# Shaping a minibinder for holo-[acyl-carrier-protein] synthase

The starting design is a 63-residue minibinder, two helices with an N-terminal loop, set against holo-[acyl-carrier-protein] synthase from Actinomycetes. All structures and outcomes here are computed, and none has been measured.

Target sequence: MPEPVADPDPGRSGGGPDSTPLERAAGVGVDVVGVSAFAAQLAEPGTRFARVFTPGERRAARRGGRSASQEAQGLAARWAAKEAVLKAWSSTRYGHPEDVDPAAVDLREIEVVSDAWGRPAVRLHGAVAAALVGRQVLLSLSHDPDADVALAFVVLQEA

Starting binder: MREFISLKEAAKEALEYIEYFIAALEEESKKNGGDEDIKFLLENYRSQEEQVKELFRKLDERS

A model of the two together, with the target as the first chain:
């Protein structure tokens, strides 16, 4: 996974005092997850998703008397968030030796948390936190039950 | 308590950022034509751009 050859706009003065949020971005990632397809994969025996979510993430998806459908939607959104982080991170790593193989990343190290008002954020742990030291991860989550999708959008900014 | 923003709002915001990076990388490509790192980044962002644009089309078809 190469780091950017250049950081054309984000690295090209993106950390200046008067830079816009867009100009401060070092990389972005988006992921769109089909909720029903995700739920089916999650339910399979030996699912690869068995070790993807932290206990806190599972509790958040079940919170407030949510239906199984709502729980699947919440987990799909959190899966999308982890994928979006990997995509954003990958673009900043292009051209550099791998410190951490993205395929070997423990996705629980990319944890979606919420504040007291329910606003989502990313908490990084372990090797991922070390690799992204000095970067701020901004997260937007969305879903549309009628469209059967969840979306995550991540911006990596210089701290 | 609001965990999610609207899908259209999120998709629009994502597209603005992705297209900003694509435009910047296309400009850099003019200076460094044939650079494999720039080509890889463009392919990555264009793939994500297509994913978001397809979502937009799907949302518009529902009205």
């Amino acid at each position: 996974m190469p780091e950017p050859v250049a950081d054309p706009d984000p690295g090209r003065s993106g950390g200046g005092p008067d830079s816009t949020p867009l100009e401060r971005a070092a990389g972005v990632g988006v992921d769109v997850v089909g909720v029903s397809a995700f739920a089916a994969q999650l339910a399979e025996p030996g699912t690869r998703f068995a070790r993807v979510f932290t206990p806190g993430e599972r509790r958040a998806a079940r919170r407030g008397g949510r239906s199984a459908s709502q729980e699947a939607q919440g987990l799909a959104a959190r899966w999308a968030a982890k994928e979006a982080v990997l995509k954003a991170w990958s673009s900043t790593r292009y051209g550099h030796p791998e410190d951490v193989d993205p395929a070997a990343v423990d996705l629980r190290e990319i944890e979606v948390v919420s504040d007291a008002w329910g606003r989502p954020a990313v908490r990084l742990h372990g090797a991922v936190a070390a690799a992204l030291v000095g970067r701020q991860v901004l997260l937007s989550l969305s879903h549309d039950p009628d469209a059967d999708v969840a979306l995550a959008f991540v911006v990596l900014q210089e701290a | 308590m609001r965990e999610f923003i609207s899908l259209k709002e999120a998709a629009k915001e994502a597209l603005e950022y992705i297209e900003y990076f694509i435009a910047a990388l296309e400009e850099e490509s003019k200076k460094n034509g044939g650079d494999e790192d720039i080509k890889f980044l463009l392919e990555n962002y264009r793939s994500q751009e297509e994913q978001v644009k397809e979502l937009f089309r799907k949302l518009d078809e529902r009205s």

The binder's N-terminal loop runs alongside target L141 to H143. Its first helix lays Y17 and F21 on a largely hydrophobic surface that includes target A25 and V28. Its second helix stretches across the site, from D37 against target Y94 to R62 in a salt bridge with target D144.

Each mutant is built on and compared with the baseline, the best design so far. Replacements always refer to the binder.

## 1. Do M1V and Y17I sacrifice predicted binding strength?

Yes, a great deal, so the baseline stays. Binder Y17 covers target L22, A25, V28, F153 and V155, whereas isoleucine reaches only L22 and F153. V1 also gives up methionine's contact with target W117 and G118. The missing aromatic ring is a plausible cause, though either replacement could contribute.

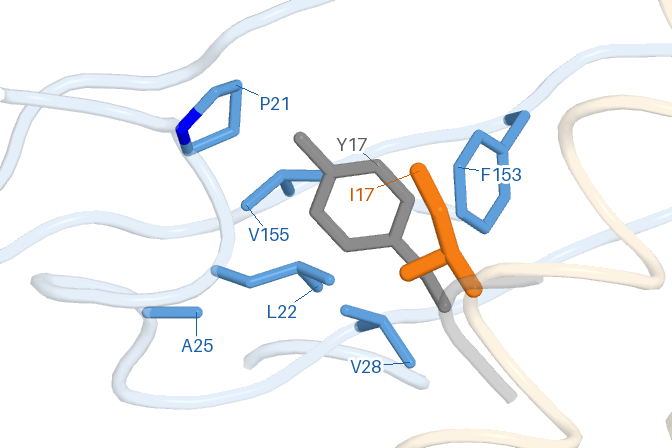
Y17I beside target L22, A25, V28, F153 and V155, with the old side chain gray, the new one orange and target residues blue. Only one of the repeated predictions is pictured each time, with dashes for its possible hydrogen bonds; some don't hold up in repeat predictions, and the text doesn't count them.

## 2. Weaker or stronger: the binder with Y20V and Y45E?

Much weaker in the prediction, and neither is kept. Binder Y45 rests on target V28 and S91, hydrogen bonding to the V28 backbone and to S91. The shorter, charged glutamate only grazes them, while V20 loses tyrosine's hold on target L22. Both losses may matter.

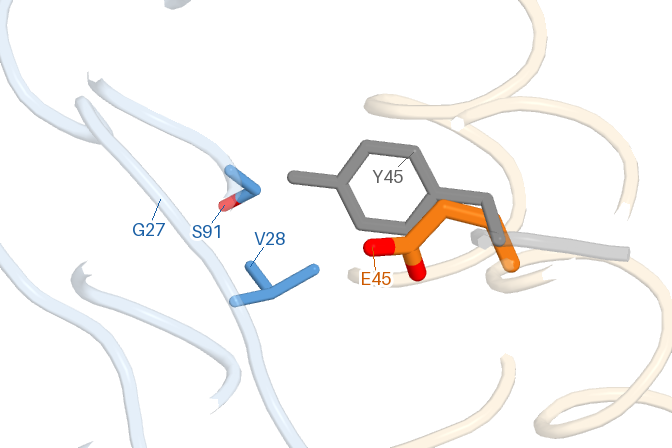
Y45E with target G27, V28 and S91.

## 3. Should E16K and F56L go into the affinity-maturation round?

Yes; together they boost predicted binding, and this mutant becomes the baseline. Binder K16, in the first helix, just brushes target L22, and position 56, in the second, has no lasting target contact before or after. Elsewhere, binder Y20 gains target E23 and binder L55 gains target V32, while binder E3 loses its salt bridge to target R78. The benefit may be indirect, and neither replacement can be credited alone.

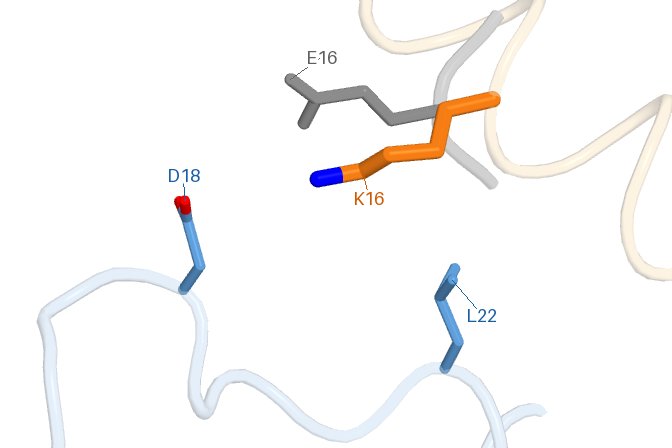
E16K with target D18 and L22.

## 4. Does Y17K sacrifice predicted binding strength?

Yes, heavily, and it is dropped. Of the target patch under the tyrosine, lysine retains only F153. This single replacement shows the importance of position 17: a slim, charged chain is apparently a poor substitute for a broad ring on a nonpolar surface.

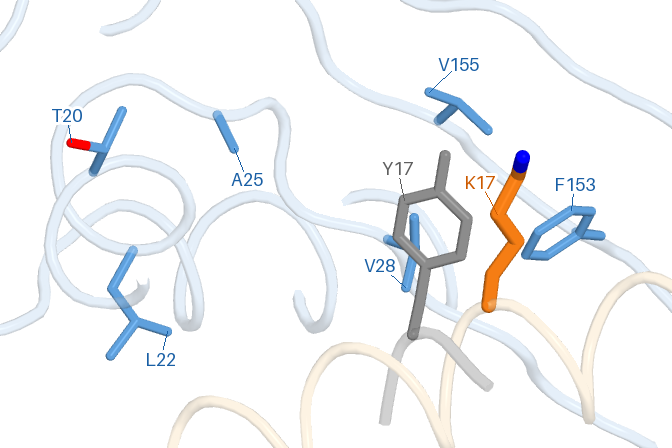
Y17K with target T20, L22, A25, V28, F153 and V155.

## 5. Weaker or stronger: the binder with D35A?

Neither, as modelled, so the baseline stays. Binder D35, in the loop between the helices, only skims target Y94, and alanine makes no lasting contact. So faint a touch seems dispensable.

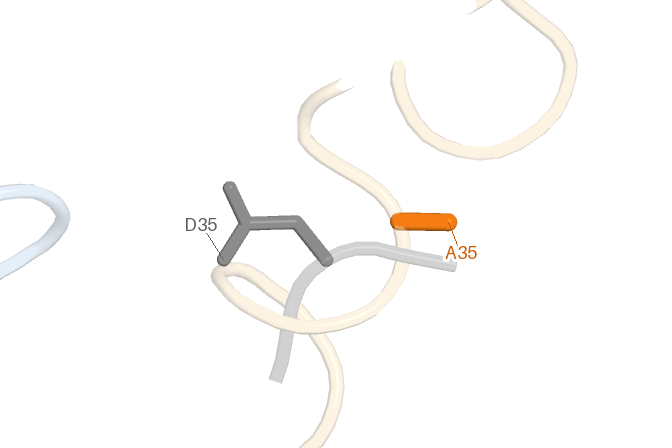
D35A, with the old binder overlaid on the new pose and no target residue near enough to draw.

## 6. Should L41Y and L55F go into the affinity-maturation round?

No; they sharply undermine predicted binding. Binder Y41 trades leucine's contact with target S90 for R93 and hydrogen bonds to the backbone of target R93 and Y94. Binder F55 extends beyond target V32 to V149 and L151. These gains do not explain the decline, but binder I18 loses target V30, hinting that the larger rings disturb how the helices sit.

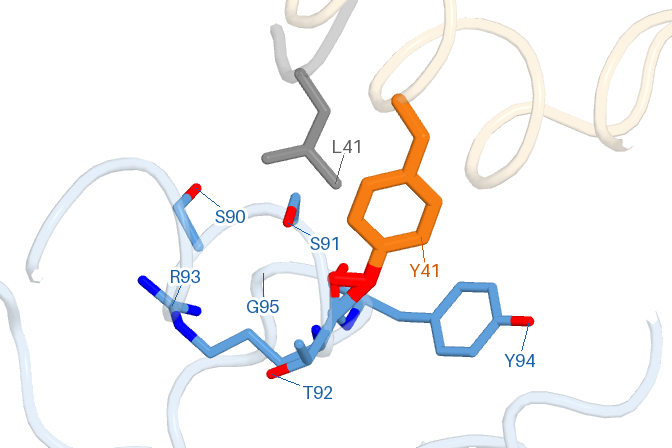
L41Y with target residues S90 through G95.

## 7. Do D37L and Y45G sacrifice predicted binding strength?

Yes, severely, and both are discarded. Binder L37 lies against target Y94 just as aspartate does, but G45 loses all of tyrosine's packing and hydrogen bonding at target V28 and S91. Glycine also tends to destabilize helices. Position 45 is the likelier culprit, though it is not changed alone.

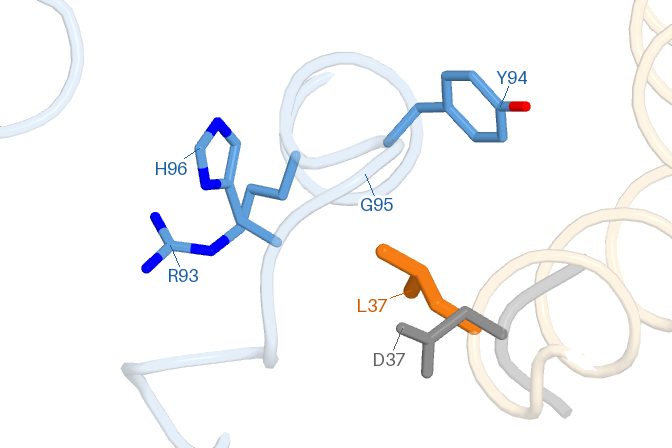
D37L with target R93, Y94, G95 and H96.

## 8. Weaker or stronger: the binder with A14W and E28R?

Far weaker by prediction, so the baseline holds. The mutant has no reliable placement on the target, leaving its contacts unknown. In the baseline, binder A14 fits against target V30 and F153, while binder E28 hardly reaches target Y94. Tryptophan may be too large for alanine's space, although an effect of R28 cannot be excluded.

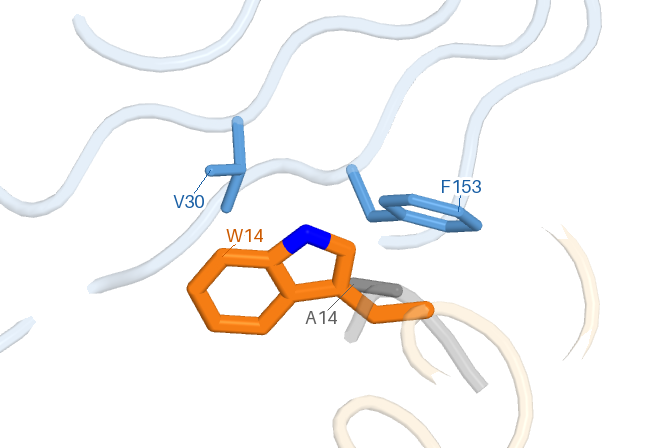
A14W with target V30 and F153.

## 9. Should E13I and E28Y go into the affinity-maturation round?

No; they appear to lower predicted binding. Binder I13 touches target F153 as lightly as glutamate does, and Y28 loses the faint contact with target Y94. Binder A14 also slips off target V30. The added hydrophobic surface finds no new partner, but these small shifts leave the decline largely unexplained.

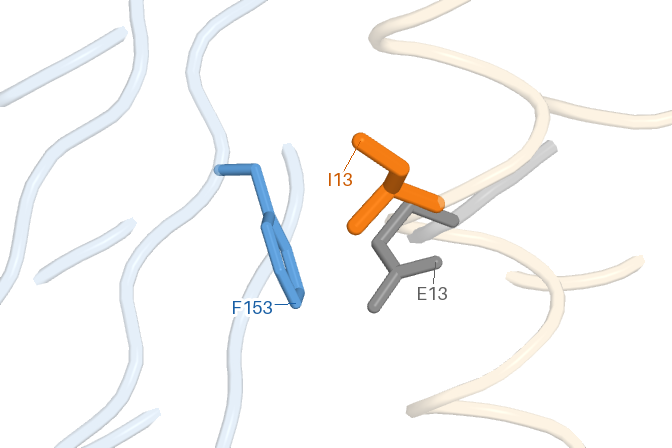
E13I with target F153.

## 10. Does N32Y sacrifice predicted binding strength?

No, strength is about preserved, and the baseline stays. Binder N32 is a loop residue at the fringe of target Y94, and tyrosine forms no stable contact in its place. An aromatic ring seems to offer little where it has nothing to rest on.

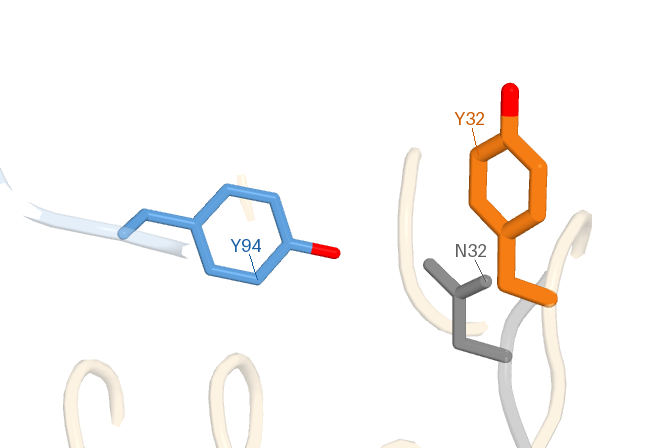
N32Y with target Y94.

## 11. Weaker or stronger: the binder with L7E and Y17H?

Much weaker, the prediction says, and neither is carried forward. No dependable pose emerges. Binder L7 ordinarily nestles against target S142, D144 and L151, where glutamate would bring like charge near D144. Histidine is smaller and more polar than the tyrosine spanning the target patch around V28 and F153. Either change could unsettle the interface.

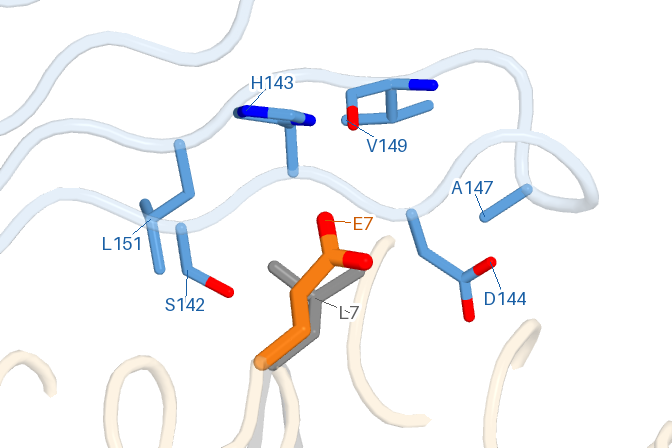
L7E with target S142, H143, D144, A147, V149 and L151.

## 12. Should R2K and R62L go into the affinity-maturation round?

Optional; predicted binding seems unaffected, and they are left out. Binder L62 keeps contact with target A147 but forfeits arginine's salt bridges to target D144 and D146. Binder K2 lightly touches target S140, and binder Y17 gains contact with target P21 and a hydrogen bond to the L22 backbone. The salt bridges may be worth little, or their loss may be offset.

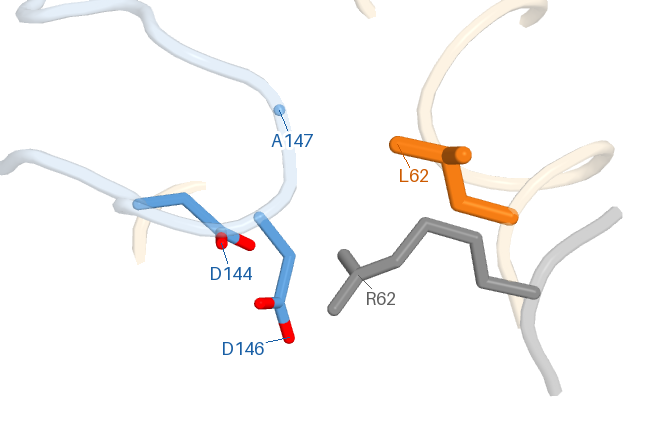
R62L with target D144, D146 and A147.

## 13. Do L7R and I38L sacrifice predicted binding strength?

Yes, drastically, so the baseline is retained. The binder's position on the target is again uncertain. I38L is a conservative change beside target Y94, which points suspicion at L7R. Although arginine could in principle pair with target D144, its long, charged chain may not suit leucine's niche beside target L151.

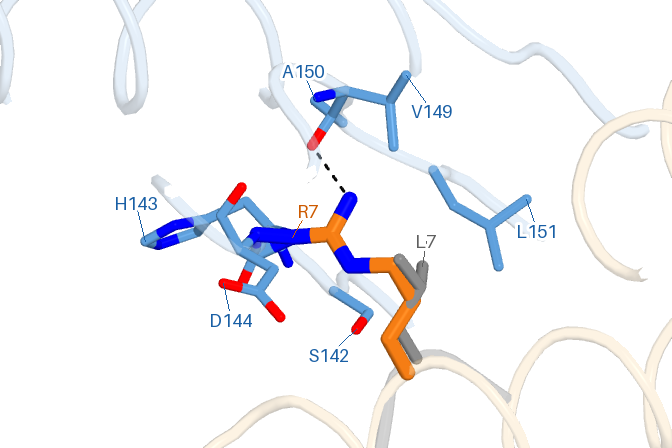
L7R with target S142, H143, D144, V149, A150 and L151.

## 14. Weaker or stronger: the binder with L7F?

Weaker in the model, and it is set aside. Phenylalanine keeps leucine's contacts, including the backbone hydrogen bond to target S142, and adds target H143 and V149. Touching more of the target does not ensure a better fit; perhaps the rigid ring is too bulky here.

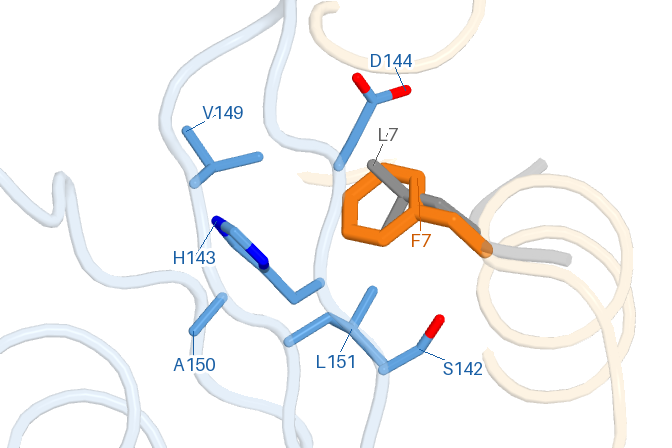
L7F with target S142, H143, D144, V149, A150 and L151.

## 15. Should A14G go into the affinity-maturation round?

Optional; predicted binding hardly moves, and alanine stays. Without the methyl group, binder position 14 only grazes target V30 and F153. Binder L7 loses its hydrogen bond to target S142, while binder F4 settles onto target S140 and F153, possibly compensating. Going smaller at position 14 appears tolerable.

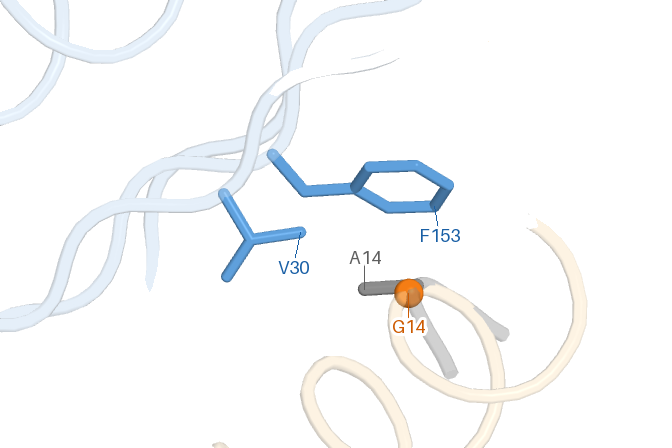
A14G with target V30 and F153.

## 16. Do R2V and I5L sacrifice predicted binding strength?

No, it is roughly preserved, and the baseline is unchanged. Binder V2 brushes target R119, where arginine has no stable contact. Binder L5 forms a backbone hydrogen bond to target S142, which I5 only skims, while binder Y20 loses target E23. These N-terminal positions seem permissive.

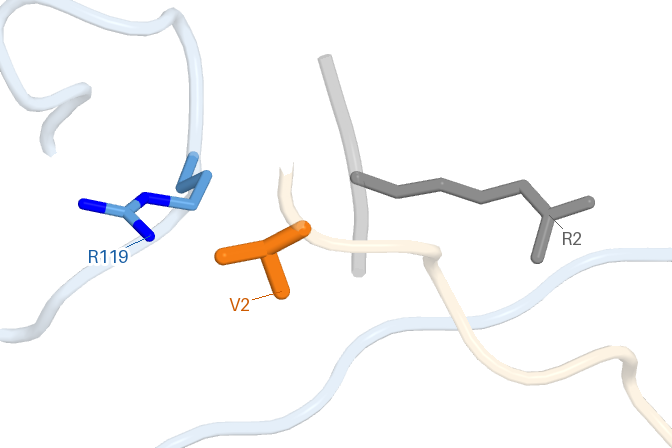
R2V with target R119, the old binder overlaid on the new pose.

## 17. Weaker or stronger: the binder with R62D?

Neither, by prediction, so arginine remains. Aspartate loses the salt bridges to target D144 and D146 along with the contact at target A147. That even a charge reversal is tolerated suggests these pairings add little, perhaps because water competes for them at the helix end.

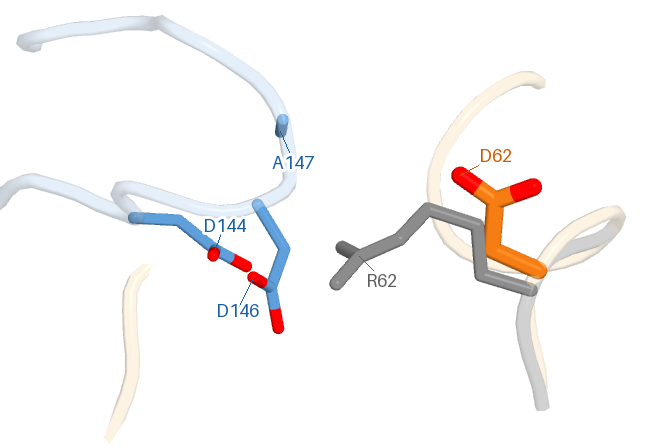
R62D with target D144, D146 and A147.

## 18. Should L7I go into the affinity-maturation round?

Yes; it raises predicted binding and becomes part of the baseline. Isoleucine keeps contact with target S142, D144 and L151 and adds H143, though the backbone hydrogen bond to S142 disappears. Binder F4 gains target S140 and F153, and binder K58 hydrogen bonds to the backbone of target A147. Branching closer to the backbone may seat this end of the helix better without phenylalanine's bulk.

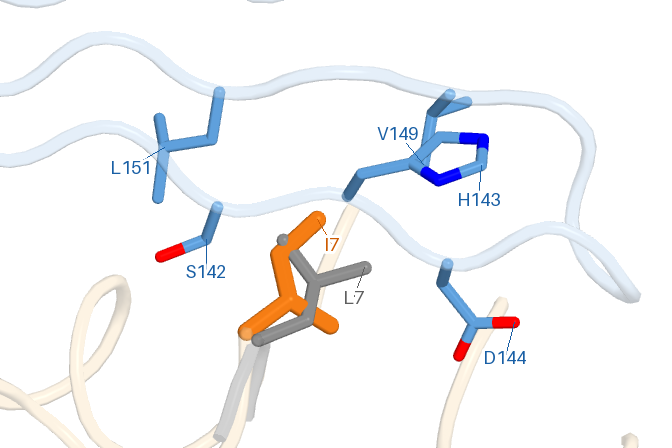
L7I with target S142, H143, D144, V149 and L151.

## 19. Do Y17M and Q51I sacrifice predicted binding strength?

Yes, by a wide margin, and neither is adopted. Binder M17 keeps target L22, F153 and V155 but misses A25 and V28. Binder I51 still meets target V32 but cannot make glutamine's hydrogen bond to its backbone. The effects cannot be separated, though the result fits a need for tyrosine's breadth at position 17.

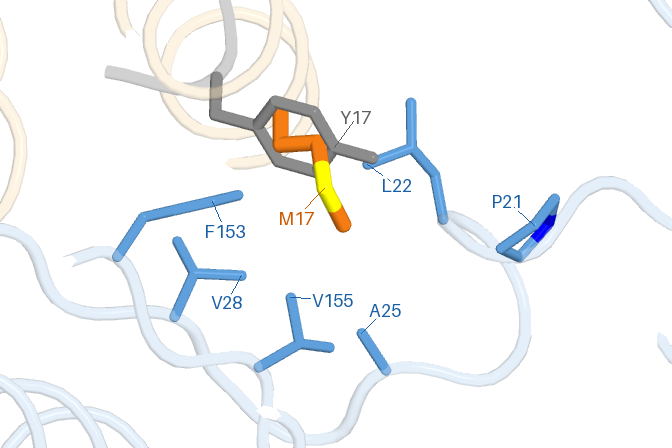
Y17M with target P21, L22, A25, V28, F153 and V155.

## What does this target want from a binder?

The best design carries L7I, E16K and F56L, and is predicted to bind far better than the start, in a confidently modelled pose.

Final binder: MREFISIKEAAKEALKYIEYFIAALEEESKKNGGDEDIKFLLENYRSQEEQVKELLRKLDERS

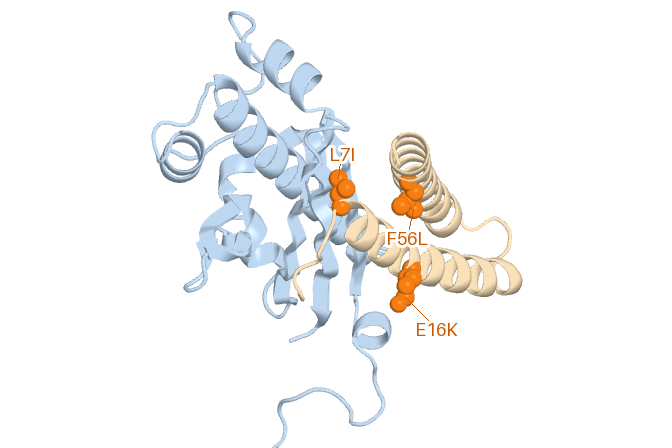
The whole final complex, target pale blue and binder pale orange, with side chains that differ from the start as orange spheres.

The predictions favor broad aromatic coverage of the target's hydrophobic surface. Binder Y17, spanning target L22, A25, V28, F153 and V155, has the clearest support. Binder Y45, which packs on target V28 and hydrogen bonds to target S91, also looks important, although it is only replaced alongside other changes. At binder position 7, beside target S142 to D144 and L151, a compact aliphatic side chain is favored: isoleucine over leucine, and leucine over phenylalanine. K16 and L56 are favored as a pair.

Binder F21 on target A25 to V28, L41 on target S90, S91 and Y94, and Q48 and Q51 hydrogen bonding to the target backbone at V30 and V32 further support the modelled interface, though none is tested alone.

The predictions discourage giving up either key tyrosine and, on the evidence of paired replacements, putting charge at position 7, bulk at 14, or rings at 41 and 55 together. Binder positions 2, 5, 32, 35 and 62 tolerate the replacements tried, with no predicted gain.